Target, a phosphoesterase from Thermoprotei (possibly one domain of it): MITYTVNWRALLVGIVSDSHDNLKVVEKAVPMLRRSGIDLLIHLGDIISPFTLLKFLQIECRVLILIGNNDGDLLSLREVAHKAGATLRHYSHVVEVDGFKVLLMHGQGSAEQTLEIVNSLARSQSFDVVMYGHTHKIDIRTVGKCLVINPGELCGYLTGNSTLALFDTSTKKVEIISIE
Starting binder, a 76-residue minibinder: MSPEKQLELHLVALATMSDPDKEKYFGQMSDFLYKNLKKQIDSEELKKLLSDSLEENRDSYSDDQIEFIEDLIAKA

Here is the predicted structure of the unmutated complex.
Amino acid sequence: MITYTVNWRALLVGIVSDSHDNLKVVEKAVPMLRRSGIDLLIHLGDIISPFTLLKFLQIECRVLILIGNNDGDLLSLREVAHKAGATLRHYSHVVEVDGFKVLLMHGQGSAEQTLEIVNSLARSQSFDVVMYGHTHKIDIRTVGKCLVINPGELCGYLTGNSTLALFDTSTKKVEIISIE
Amino acid sequence: MSPEKQLELHLVALATMSDPDKEKYFGQMSDFLYKNLKKQIDSEELKKLLSDSLEENRDSYSDDQIEFIEDLIAKA
Repeated sequence: MITYTVNWRALLVGIVSDSHDNLKVVEKAVPMLRRSGIDLLIHLGDIISPFTLLKFLQIECRVLILIGNNDGDLLSLREVAHKAGATLRHYSHVVEVDGFKVLLMHGQGSAEQTLEIVNSLARSQSFDVVMYGHTHKIDIRTVGKCLVINPGELCGYLTGNSTLALFDTSTKKVEIISIE
Repeated sequence: MSPEKQLELHLVALATMSDPDKEKYFGQMSDFLYKNLKKQIDSEELKKLLSDSLEENRDSYSDDQIEFIEDLIAKA
């Protein structure tokens, strides 16, 4: 009897955070994400305006947005997301993506406080993946079974590097992409 | 996404944004509309979307925004 291992279907997830209305970078990132064939875009917060959301919607994939600490135009973000069929959630949310239990959070307080929360959540082994933003710093590592992902800042204002992440659920691998 | 749906979403954003952002965003929306107006959206659908937005949201638009939208309707 030949037994075939069931392969996870590839679900390519685009992960962005802290775009802070840098429209020049967003306009470069959108066609790249579209060409990559992502099935889901996750924005981990601090998108800022609905105009940036409108740009991401041109990728034509499922879109999930977390509200971050600088997202002040909540009514407009909510109305645009609702009309477009995108999902908007506050600060943290748990989803299942291709069988992975994923905790999404923006972060809060200092970068150090955010990292303490993320490390505690990862050490708990309650999640297969923890995705977070807020610190503007890339963080890709494994804690037990838990893959920790911070895509860095898309805006590039704090680090000088505009980055996003691609997460391949079939391999559980993460690629960081720099936007020039 | 169709140009009509893109316009609809842009009008939702414009009508619901805070006042300072409306002025910033309007310039960007104007560029989008001029690039797409005559080539991609059916004339009657464009008139309908713009007219519906004015009817529902006139109090949310500035005078300059109303004038721009009315000019687009007249040119459609």

The site lies on helical segments of the target around Pro50, Phe51, Leu54 and Leu57, and around Ser76, Glu79, Val80, Lys83 and Ala84, with loop residues Glu60 and Asp73 at its edges. It mixes greasy patches with charged residues of both signs. In the starting model, binder helix 1 supplies most of the contacts, through Lys5, Glu8, Leu9, His10, Val12, Ala13 and Thr16. Met1 lies at one end of this helix and Ser18 in the loop at the other, while Tyr25 and Gln28 reach target Phe51 from helix 2. All structures and all binding outcomes described here are computational predictions, not measurements. Each trial is compared with the best design so far, the parent, and a variant replaces the parent only if it outperforms it.

Trial 1 combines two mutations, Ala13 to Lys in helix 1 and Gln28 to Gly in helix 2. In the parent, Ala13 packs on target Pro50 and its backbone hydrogen-bonds to target Ser76; Gln28 packs on target Phe51. The pair is computed to be strongly unfavorable, and the model no longer places the binder with confidence, so no new contacts can be read. A long, charged side chain replacing a small one at the interface may contribute, but the two mutations are not separated.

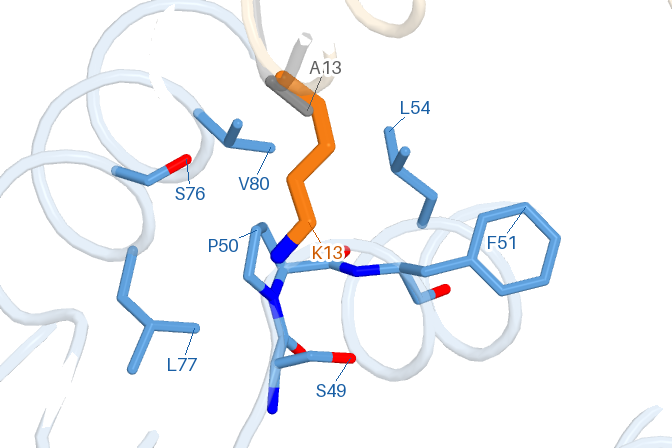
Close-up of Ala13 to Lys laid onto the parent's pose, old side chain gray, new one orange, and target residues including Pro50, Phe51 and Ser76 blue. Throughout, dashed lines are the polar contacts of just the one model drawn; the text goes by what most predictions agree on, which may be fewer bonds.

Trial 2 makes one mutation, Asn36 to Val in helix 2, at a position with no steady target contact. The variant underperforms the parent in silico by a wide margin, and its binding pose becomes uncertain. The contacts do not explain why.

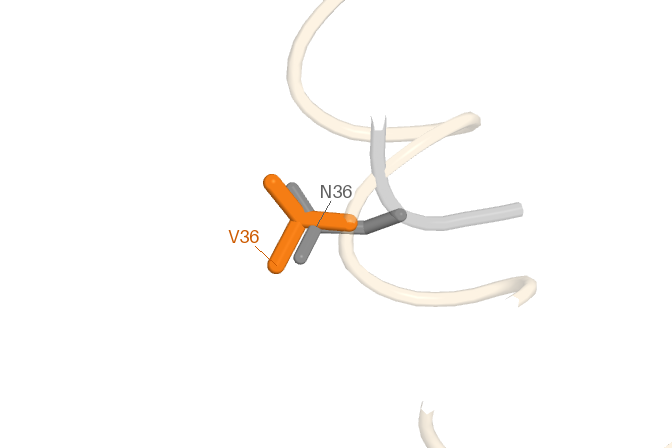
Close-up of Asn36 to Val laid onto the parent's pose, with no target residue near enough to be drawn.

Trial 3 brings together Val12 to Ile and Thr16 to Ser, both in helix 1. Val12 packs on target Glu79 and Val80; Thr16 packs on target Ser76 and Glu79 and hydrogen-bonds to Ser76. Small as these changes are, the pair is computed to be far less favorable than the parent, with no reliable placement. Serine keeps the hydroxyl but loses a methyl group, and isoleucine adds bulk; either could disturb close packing.

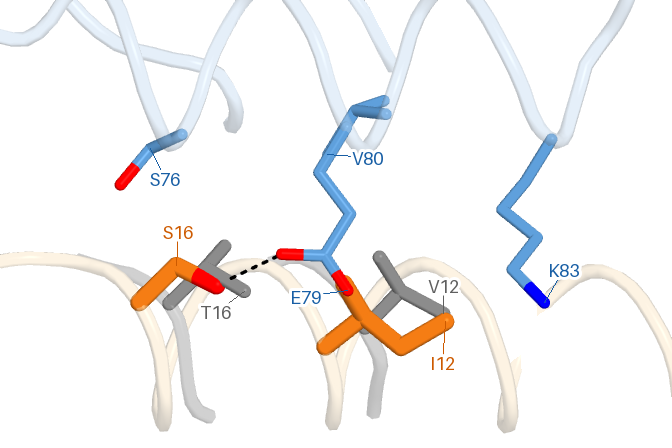
Close-up of Thr16 to Ser and Val12 to Ile, with target Ser76, Glu79, Val80 and Lys83.

Trial 4 tests Glu8 to Tyr in helix 1. Glu8 packs on target Lys83 and forms a salt bridge with it. The mutation is computed to be strongly unfavorable, and the modelled complex loses its definition. Tyrosine has no negative charge to pair with the lysine, which is a likely reason.

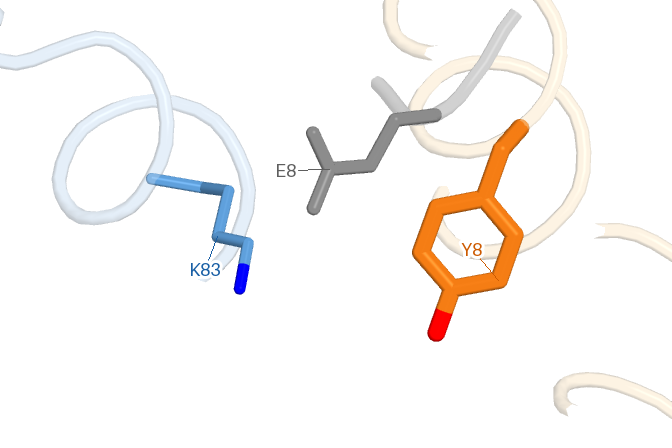
Close-up of Glu8 to Tyr laid onto the parent's pose, with target Lys83.

Trial 5 returns to two helix 1 positions with Ala13 to Asn and Thr16 to Val. As before, Ala13 lies on target Pro50 with a backbone hydrogen bond to Ser76, and Thr16 contacts Ser76 and Glu79. In silico the double variant falls far short of the parent, again without a dependable pose. Valine cannot replace the threonine's hydrogen bond and asparagine is larger and more polar than alanine, though their shares of the loss are unknown.

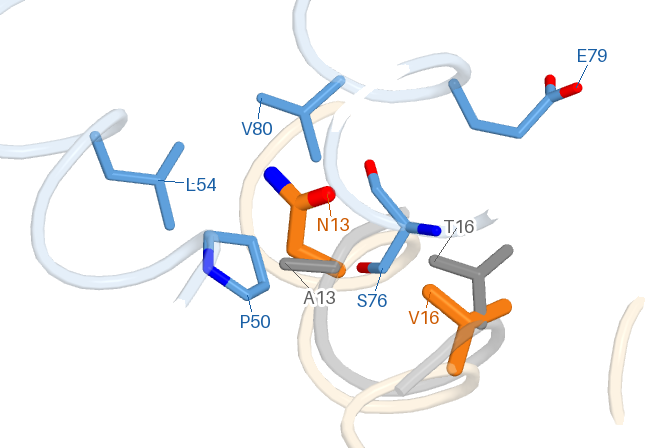
Close-up of Ala13 to Asn and Thr16 to Val laid onto the parent's pose, with target Pro50, Leu54, Ser76, Glu79 and Val80.

Trial 6 pairs Leu9 to Trp in helix 1 with Met17 to Gly in the following loop. Leu9 packs on target Lys83 and Ala84; Met17 makes only marginal contact with target Pro50, Asp73 and Ser76. The pair underperforms by a large margin, and the predicted placement is lost. Tryptophan may be too large for the space leucine fills, but the glycine could also matter.

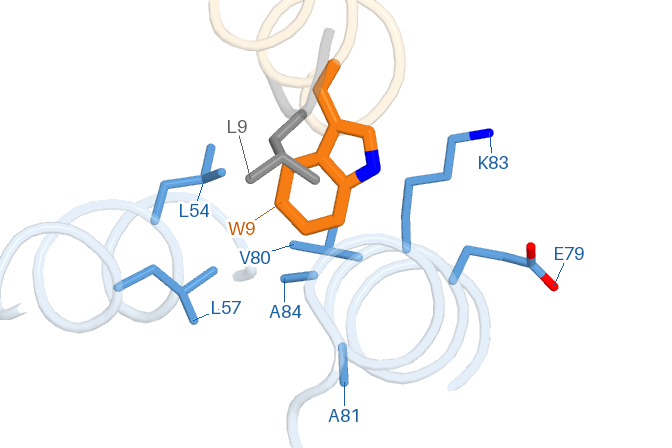
Close-up of Leu9 to Trp laid onto the parent's pose, with target residues including Leu54, Val80, Lys83 and Ala84.

Trial 7 introduces Leu9 to Asp and Thr16 to Arg, both in helix 1. The leucine rests on target Lys83 and Ala84, and the threonine bonds to Ser76 beside Glu79. This combination, too, is computed to be strongly unfavorable, leaving no trustworthy interface to describe. Aspartate gives up leucine's nonpolar surface and arginine is much bulkier than threonine, so both are plausible contributors.

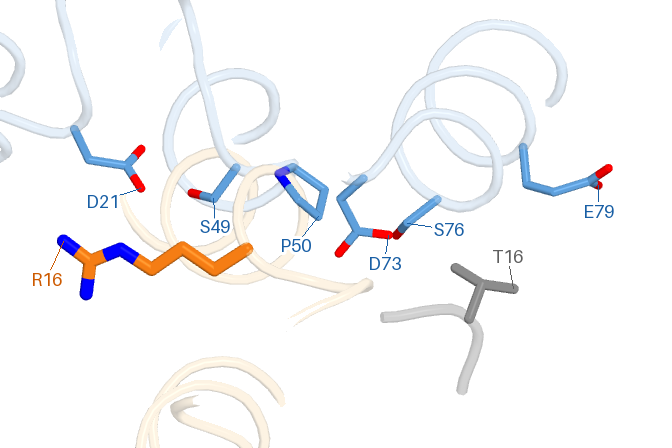
Close-up of Thr16 to Arg laid onto the parent's pose, with target residues including Asp21, Pro50, Asp73, Ser76 and Glu79.

Trial 8 combines Asp21 to Ser in helix 2 with Gln65 to Asn in helix 4. Neither original residue has a steady target contact. The variant outperforms the parent in silico, and both mutations are carried forward. Ser21 now hydrogen-bonds to target Asp73, as does the side chain of Ser18, while Tyr25 gains a hydrogen bond to target Asp21 and packing on Leu23. Met1 loses its packing on Leu57, and Glu8 some of its contact with Lys83. Removing a negative charge near Asp73 probably helps; Asn65 still touches nothing on the target, but its effect is not isolated.

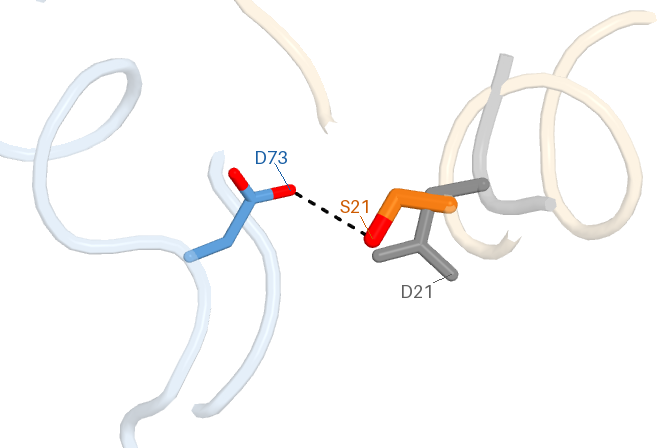
Close-up of Asp21 to Ser in the binder, with target Asp73.

Trial 9 examines Leu9 to Phe alone. In the new parent, Leu9 still packs on target Lys83 and Ala84. The mutation is computed to be far less favorable, and no confident arrangement survives. Since phenylalanine is also nonpolar, its larger, rigid ring is a more likely problem than its polarity.

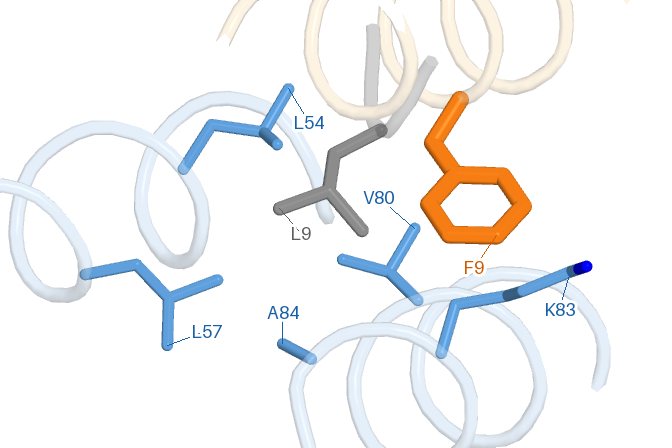
Close-up of Leu9 to Phe laid onto the parent's pose, with target Leu54, Leu57, Val80, Lys83 and Ala84.

Trial 10 places two prolines in helix 2, Asp19 to Pro and Gly27 to Pro. Neither position has a steady target contact. The pair is computed to be favorable, and both prolines join the parent. They still do not touch the target, although Met1 regains its packing on Leu57. Proline restricts the backbone, which might steady the binder, but the contacts do not establish this.

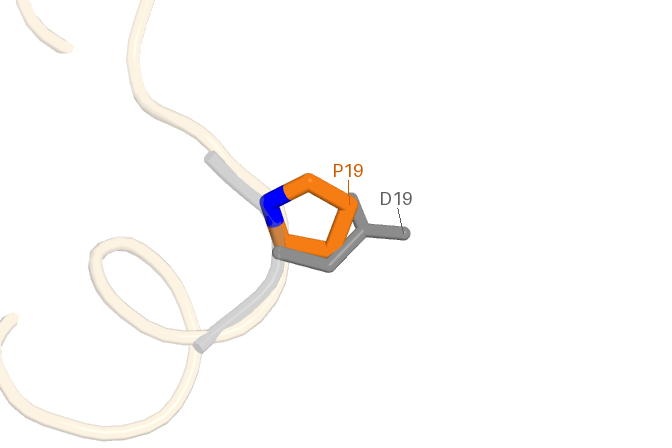
Close-up of Asp19 to Pro, with no target residue near enough to be drawn.

Trial 11 changes Tyr34 to Phe in helix 2, another position without a steady target contact. This single mutation outperforms the parent by a wide margin in silico and is carried forward. Phe34 makes no target contact either. Elsewhere, binder Phe32 now packs on target Phe51 and Lys55, and the backbone of Ala13 regains its hydrogen bond to Ser76; Tyr25 no longer packs on Asp21. The benefit therefore appears indirect, and how losing one hydroxyl produces it is unclear.

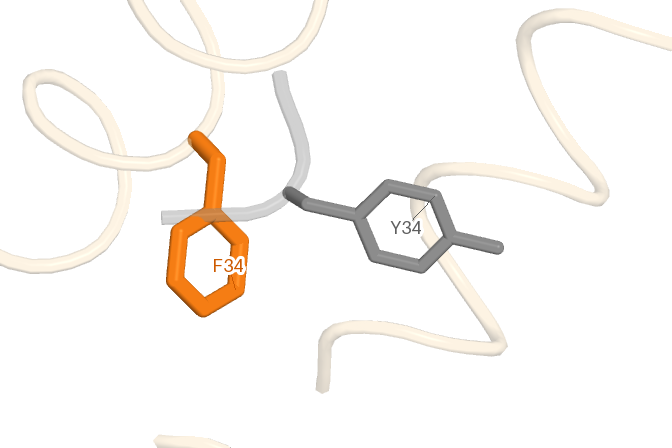
Close-up of Tyr34 to Phe, with no target residue near enough to be drawn.

Trial 12 mutates Met17 to His in the loop after helix 1. In this parent, Met17 packs on target Pro50. The variant is computed to be strongly unfavorable. His17 packs on Phe51 instead, Ala13 packs on Pro50 and Phe51, and Lys24 hydrogen-bonds to the backbone of target Asp21. Against these gains, Ala13 loses its backbone bond to Ser76, Ser21 its bond to Asp73, and Met1 its packing on Leu57. Those losses may outweigh the new contacts.

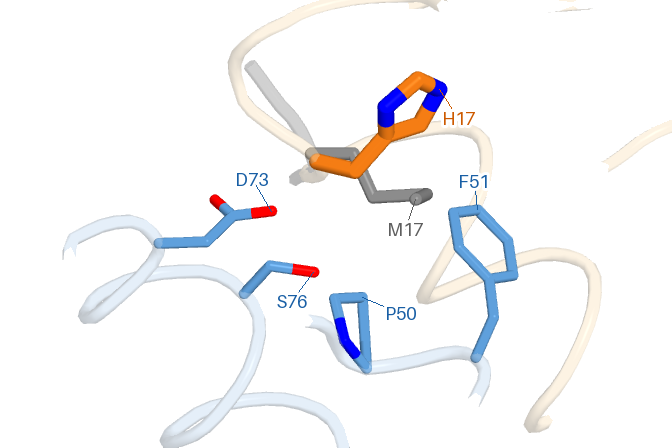
Close-up of Met17 to His, with target Pro50, Phe51, Asp73 and Ser76.

Trial 13 sets two tyrosines, Met1 to Tyr at the binder's start and Met29 to Tyr in helix 2. Met1 packs on target Leu57 and Glu60, with a backbone hydrogen bond to Glu60; Met29 packs on Phe51. Together they underperform the parent by a large margin. Tyr1 keeps the backbone bond and the Leu57 contact, and adds packing on Ala84 and a hydrogen bond to its backbone, while Tyr29 stays on Phe51. Phe32, however, loses Phe51 and Gln58. The new contacts alone would not suggest so large a drop.

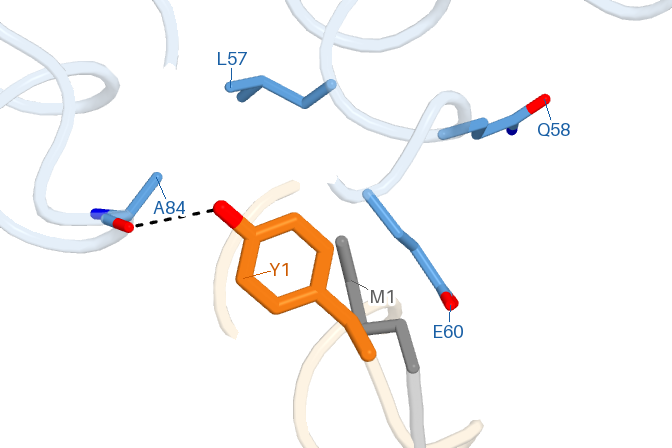
Close-up of Met1 to Tyr, with target Leu57, Gln58, Glu60 and Ala84.

Trial 14 replaces loop residue Ser18 with Val. Ser18 hydrogen-bonds to target Asp73 through both its backbone and its side chain. The mutation is computed to be far less favorable, and the interface can no longer be modelled with confidence. Valine's nonpolar side chain cannot hydrogen-bond to the aspartate, a likely cause.

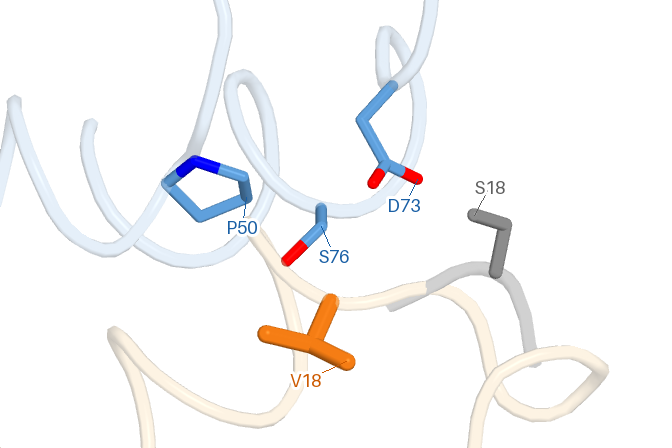
Close-up of Ser18 to Val laid onto the parent's pose, with target Pro50, Asp73 and Ser76.

Trial 15 puts glutamine at two positions, Met1 to Gln and Lys5 to Gln in helix 1. Met1 covers target Leu57 and Glu60, and the Lys5 side chain hydrogen-bonds to the backbone of target Lys83. In silico the pair is much poorer than the parent, with the binding pose unresolved. Glutamine is more polar than methionine and shorter than lysine, so either contact could suffer.

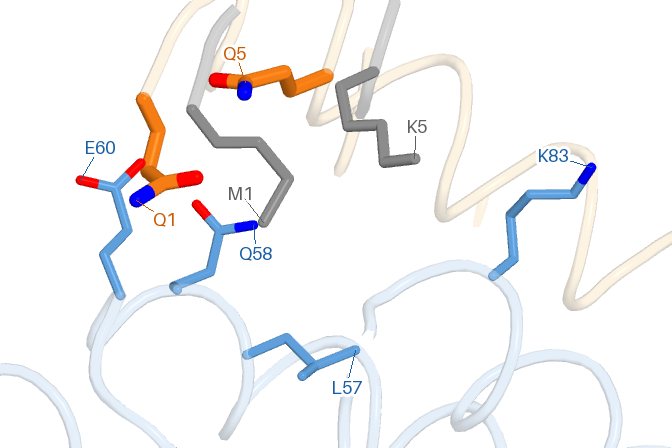
Close-up of Met1 to Gln and Lys5 to Gln laid onto the parent's pose, with target Leu57, Gln58, Glu60 and Lys83.

Trial 16 joins Lys5 to Tyr with Met17 to Arg. Lys5 bonds to the Lys83 backbone, and Met17 packs on target Pro50. The variant is computed to be strongly unfavorable, and its placement is too uncertain to yield contacts. Arginine brings charge to a nonpolar contact and tyrosine lacks lysine's flexible amine; the trial cannot say which matters more.

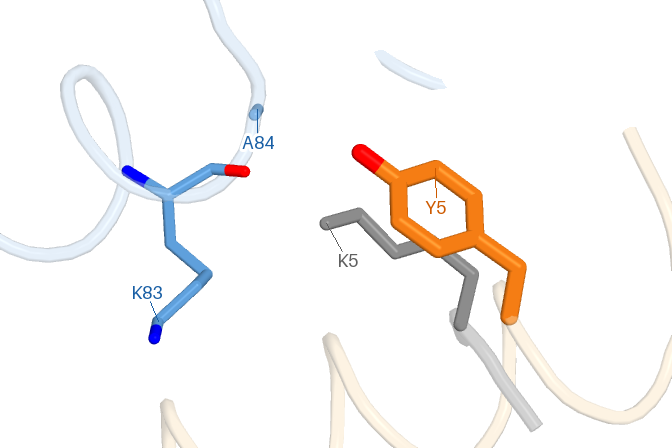
Close-up of Lys5 to Tyr laid onto the parent's pose, with target Lys83 and Ala84.

Trial 17 adds two leucines, Gln6 to Leu in helix 1 and Met17 to Leu in the loop. Gln6 only grazes target Gln58, while Met17 packs on Pro50. The pair underperforms in silico by a wide margin, despite broader contact: Leu6 packs on Gln58, and Leu17 on Pro50, Phe51, Asp73 and Ser76. Leu9, His10 and Ala13 also gain packing. Meanwhile Tyr25 loses Leu23, and Phe32 loses Phe51 and Lys55. The helix 2 losses may matter, but the contacts do not settle it.

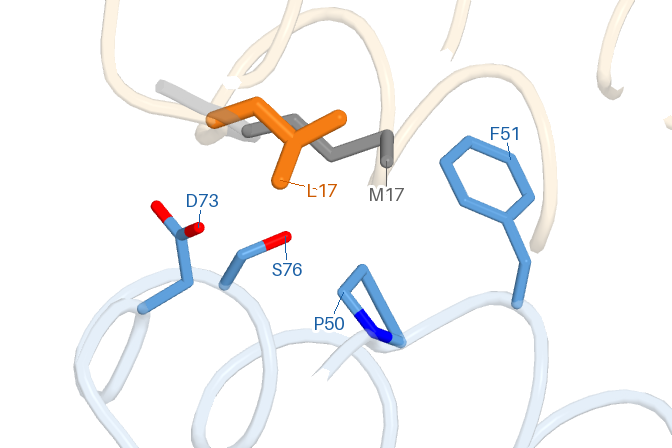
Close-up of Met17 to Leu, with target Pro50, Phe51, Asp73 and Ser76.

Trial 18 changes Tyr25 to Arg in helix 2. Tyr25 hydrogen-bonds to target Asp21 and packs on Leu23, Ser49 and Phe51. The mutation is computed to be strongly unfavorable, even though Arg25 forms a salt bridge with Asp21, hydrogen-bonds to its backbone and still packs on Leu23 and Phe51. Contact with Ser49 disappears, and Phe32 loses Phe51, Lys55 and Gln58. The added charge pairing apparently does not compensate for the lost aromatic ring and the disturbed packing around it.

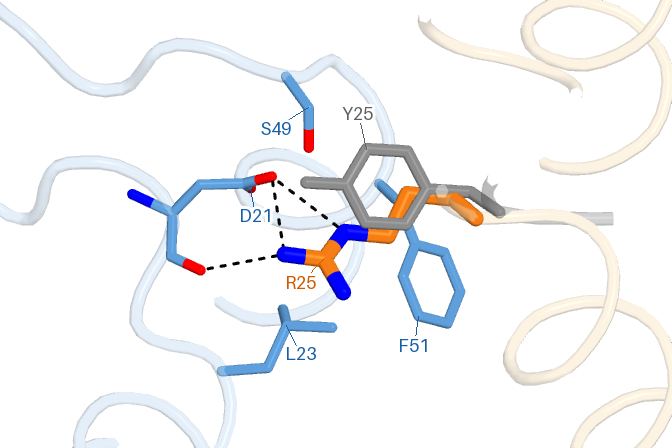
Close-up of Tyr25 to Arg, with target Asp21, Leu23, Ser49 and Phe51.

The best design overall is the one from trial 11, carrying Asp19 to Pro, Asp21 to Ser, Gly27 to Pro, Tyr34 to Phe and Gln65 to Asn. It is predicted to be far better than the starting binder, with a confidently modelled interface.

Final binder: MSPEKQLELHLVALATMSPPSKEKYFPQMSDFLFKNLKKQIDSEELKKLLSDSLEENRDSYSDDNIEFIEDLIAKA

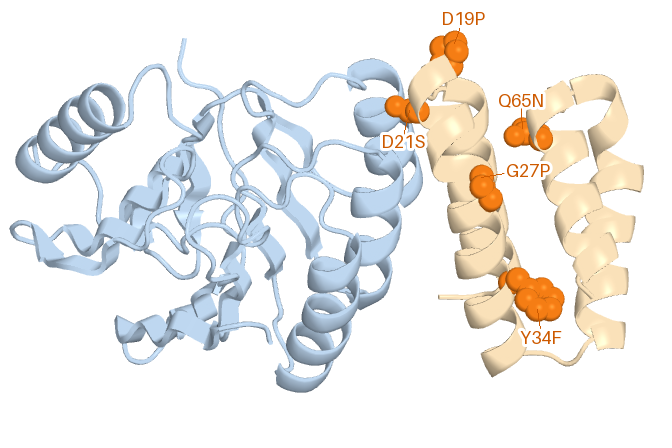
The whole final complex, target pale blue and binder pale orange, with the side chains that differ from the starting design as orange spheres.

For this target, the predictions favor a helix 1 that keeps an acid at position 8 for target Lys83 and a leucine at position 9 against Lys83 and Ala84. Phenylalanine alone fails at position 9, and tryptophan and aspartate fail in combinations. Close by, small Ala13, Val12 and the hydroxyl-bearing Thr16 appear well suited to the surface around Pro50, Ser76, Glu79 and Val80, but their replacements were tested only in pairs. The same doubt covers nonpolar Met1 near Leu57 and Lys5 at the Lys83 backbone.

Near target Asp73, small hydroxyl side chains at positions 18 and 21 look best. Valine is unfavorable at 18, and an acid at 21 is probably best avoided, although the gain from Ser21 arrived together with Asn65. Met17 is best kept: histidine alone is unfavorable, and glycine, arginine and leucine all fail in pairs. On helix 2, Tyr25 supplies both an aromatic ring and a hydrogen bond to Asp21, which arginine does not match, while Phe32 adds nonpolar packing around Phe51 and Lys55.

Positions away from the interface count too: Phe34 is favorable and Val36 unfavorable, each tested alone, and the prolines at 19 and 27 are favorable as a pair. More contacts do not by themselves predict a better binder here; the predictions favor keeping the helix 1 and helix 2 contacts together over enlarging any single one.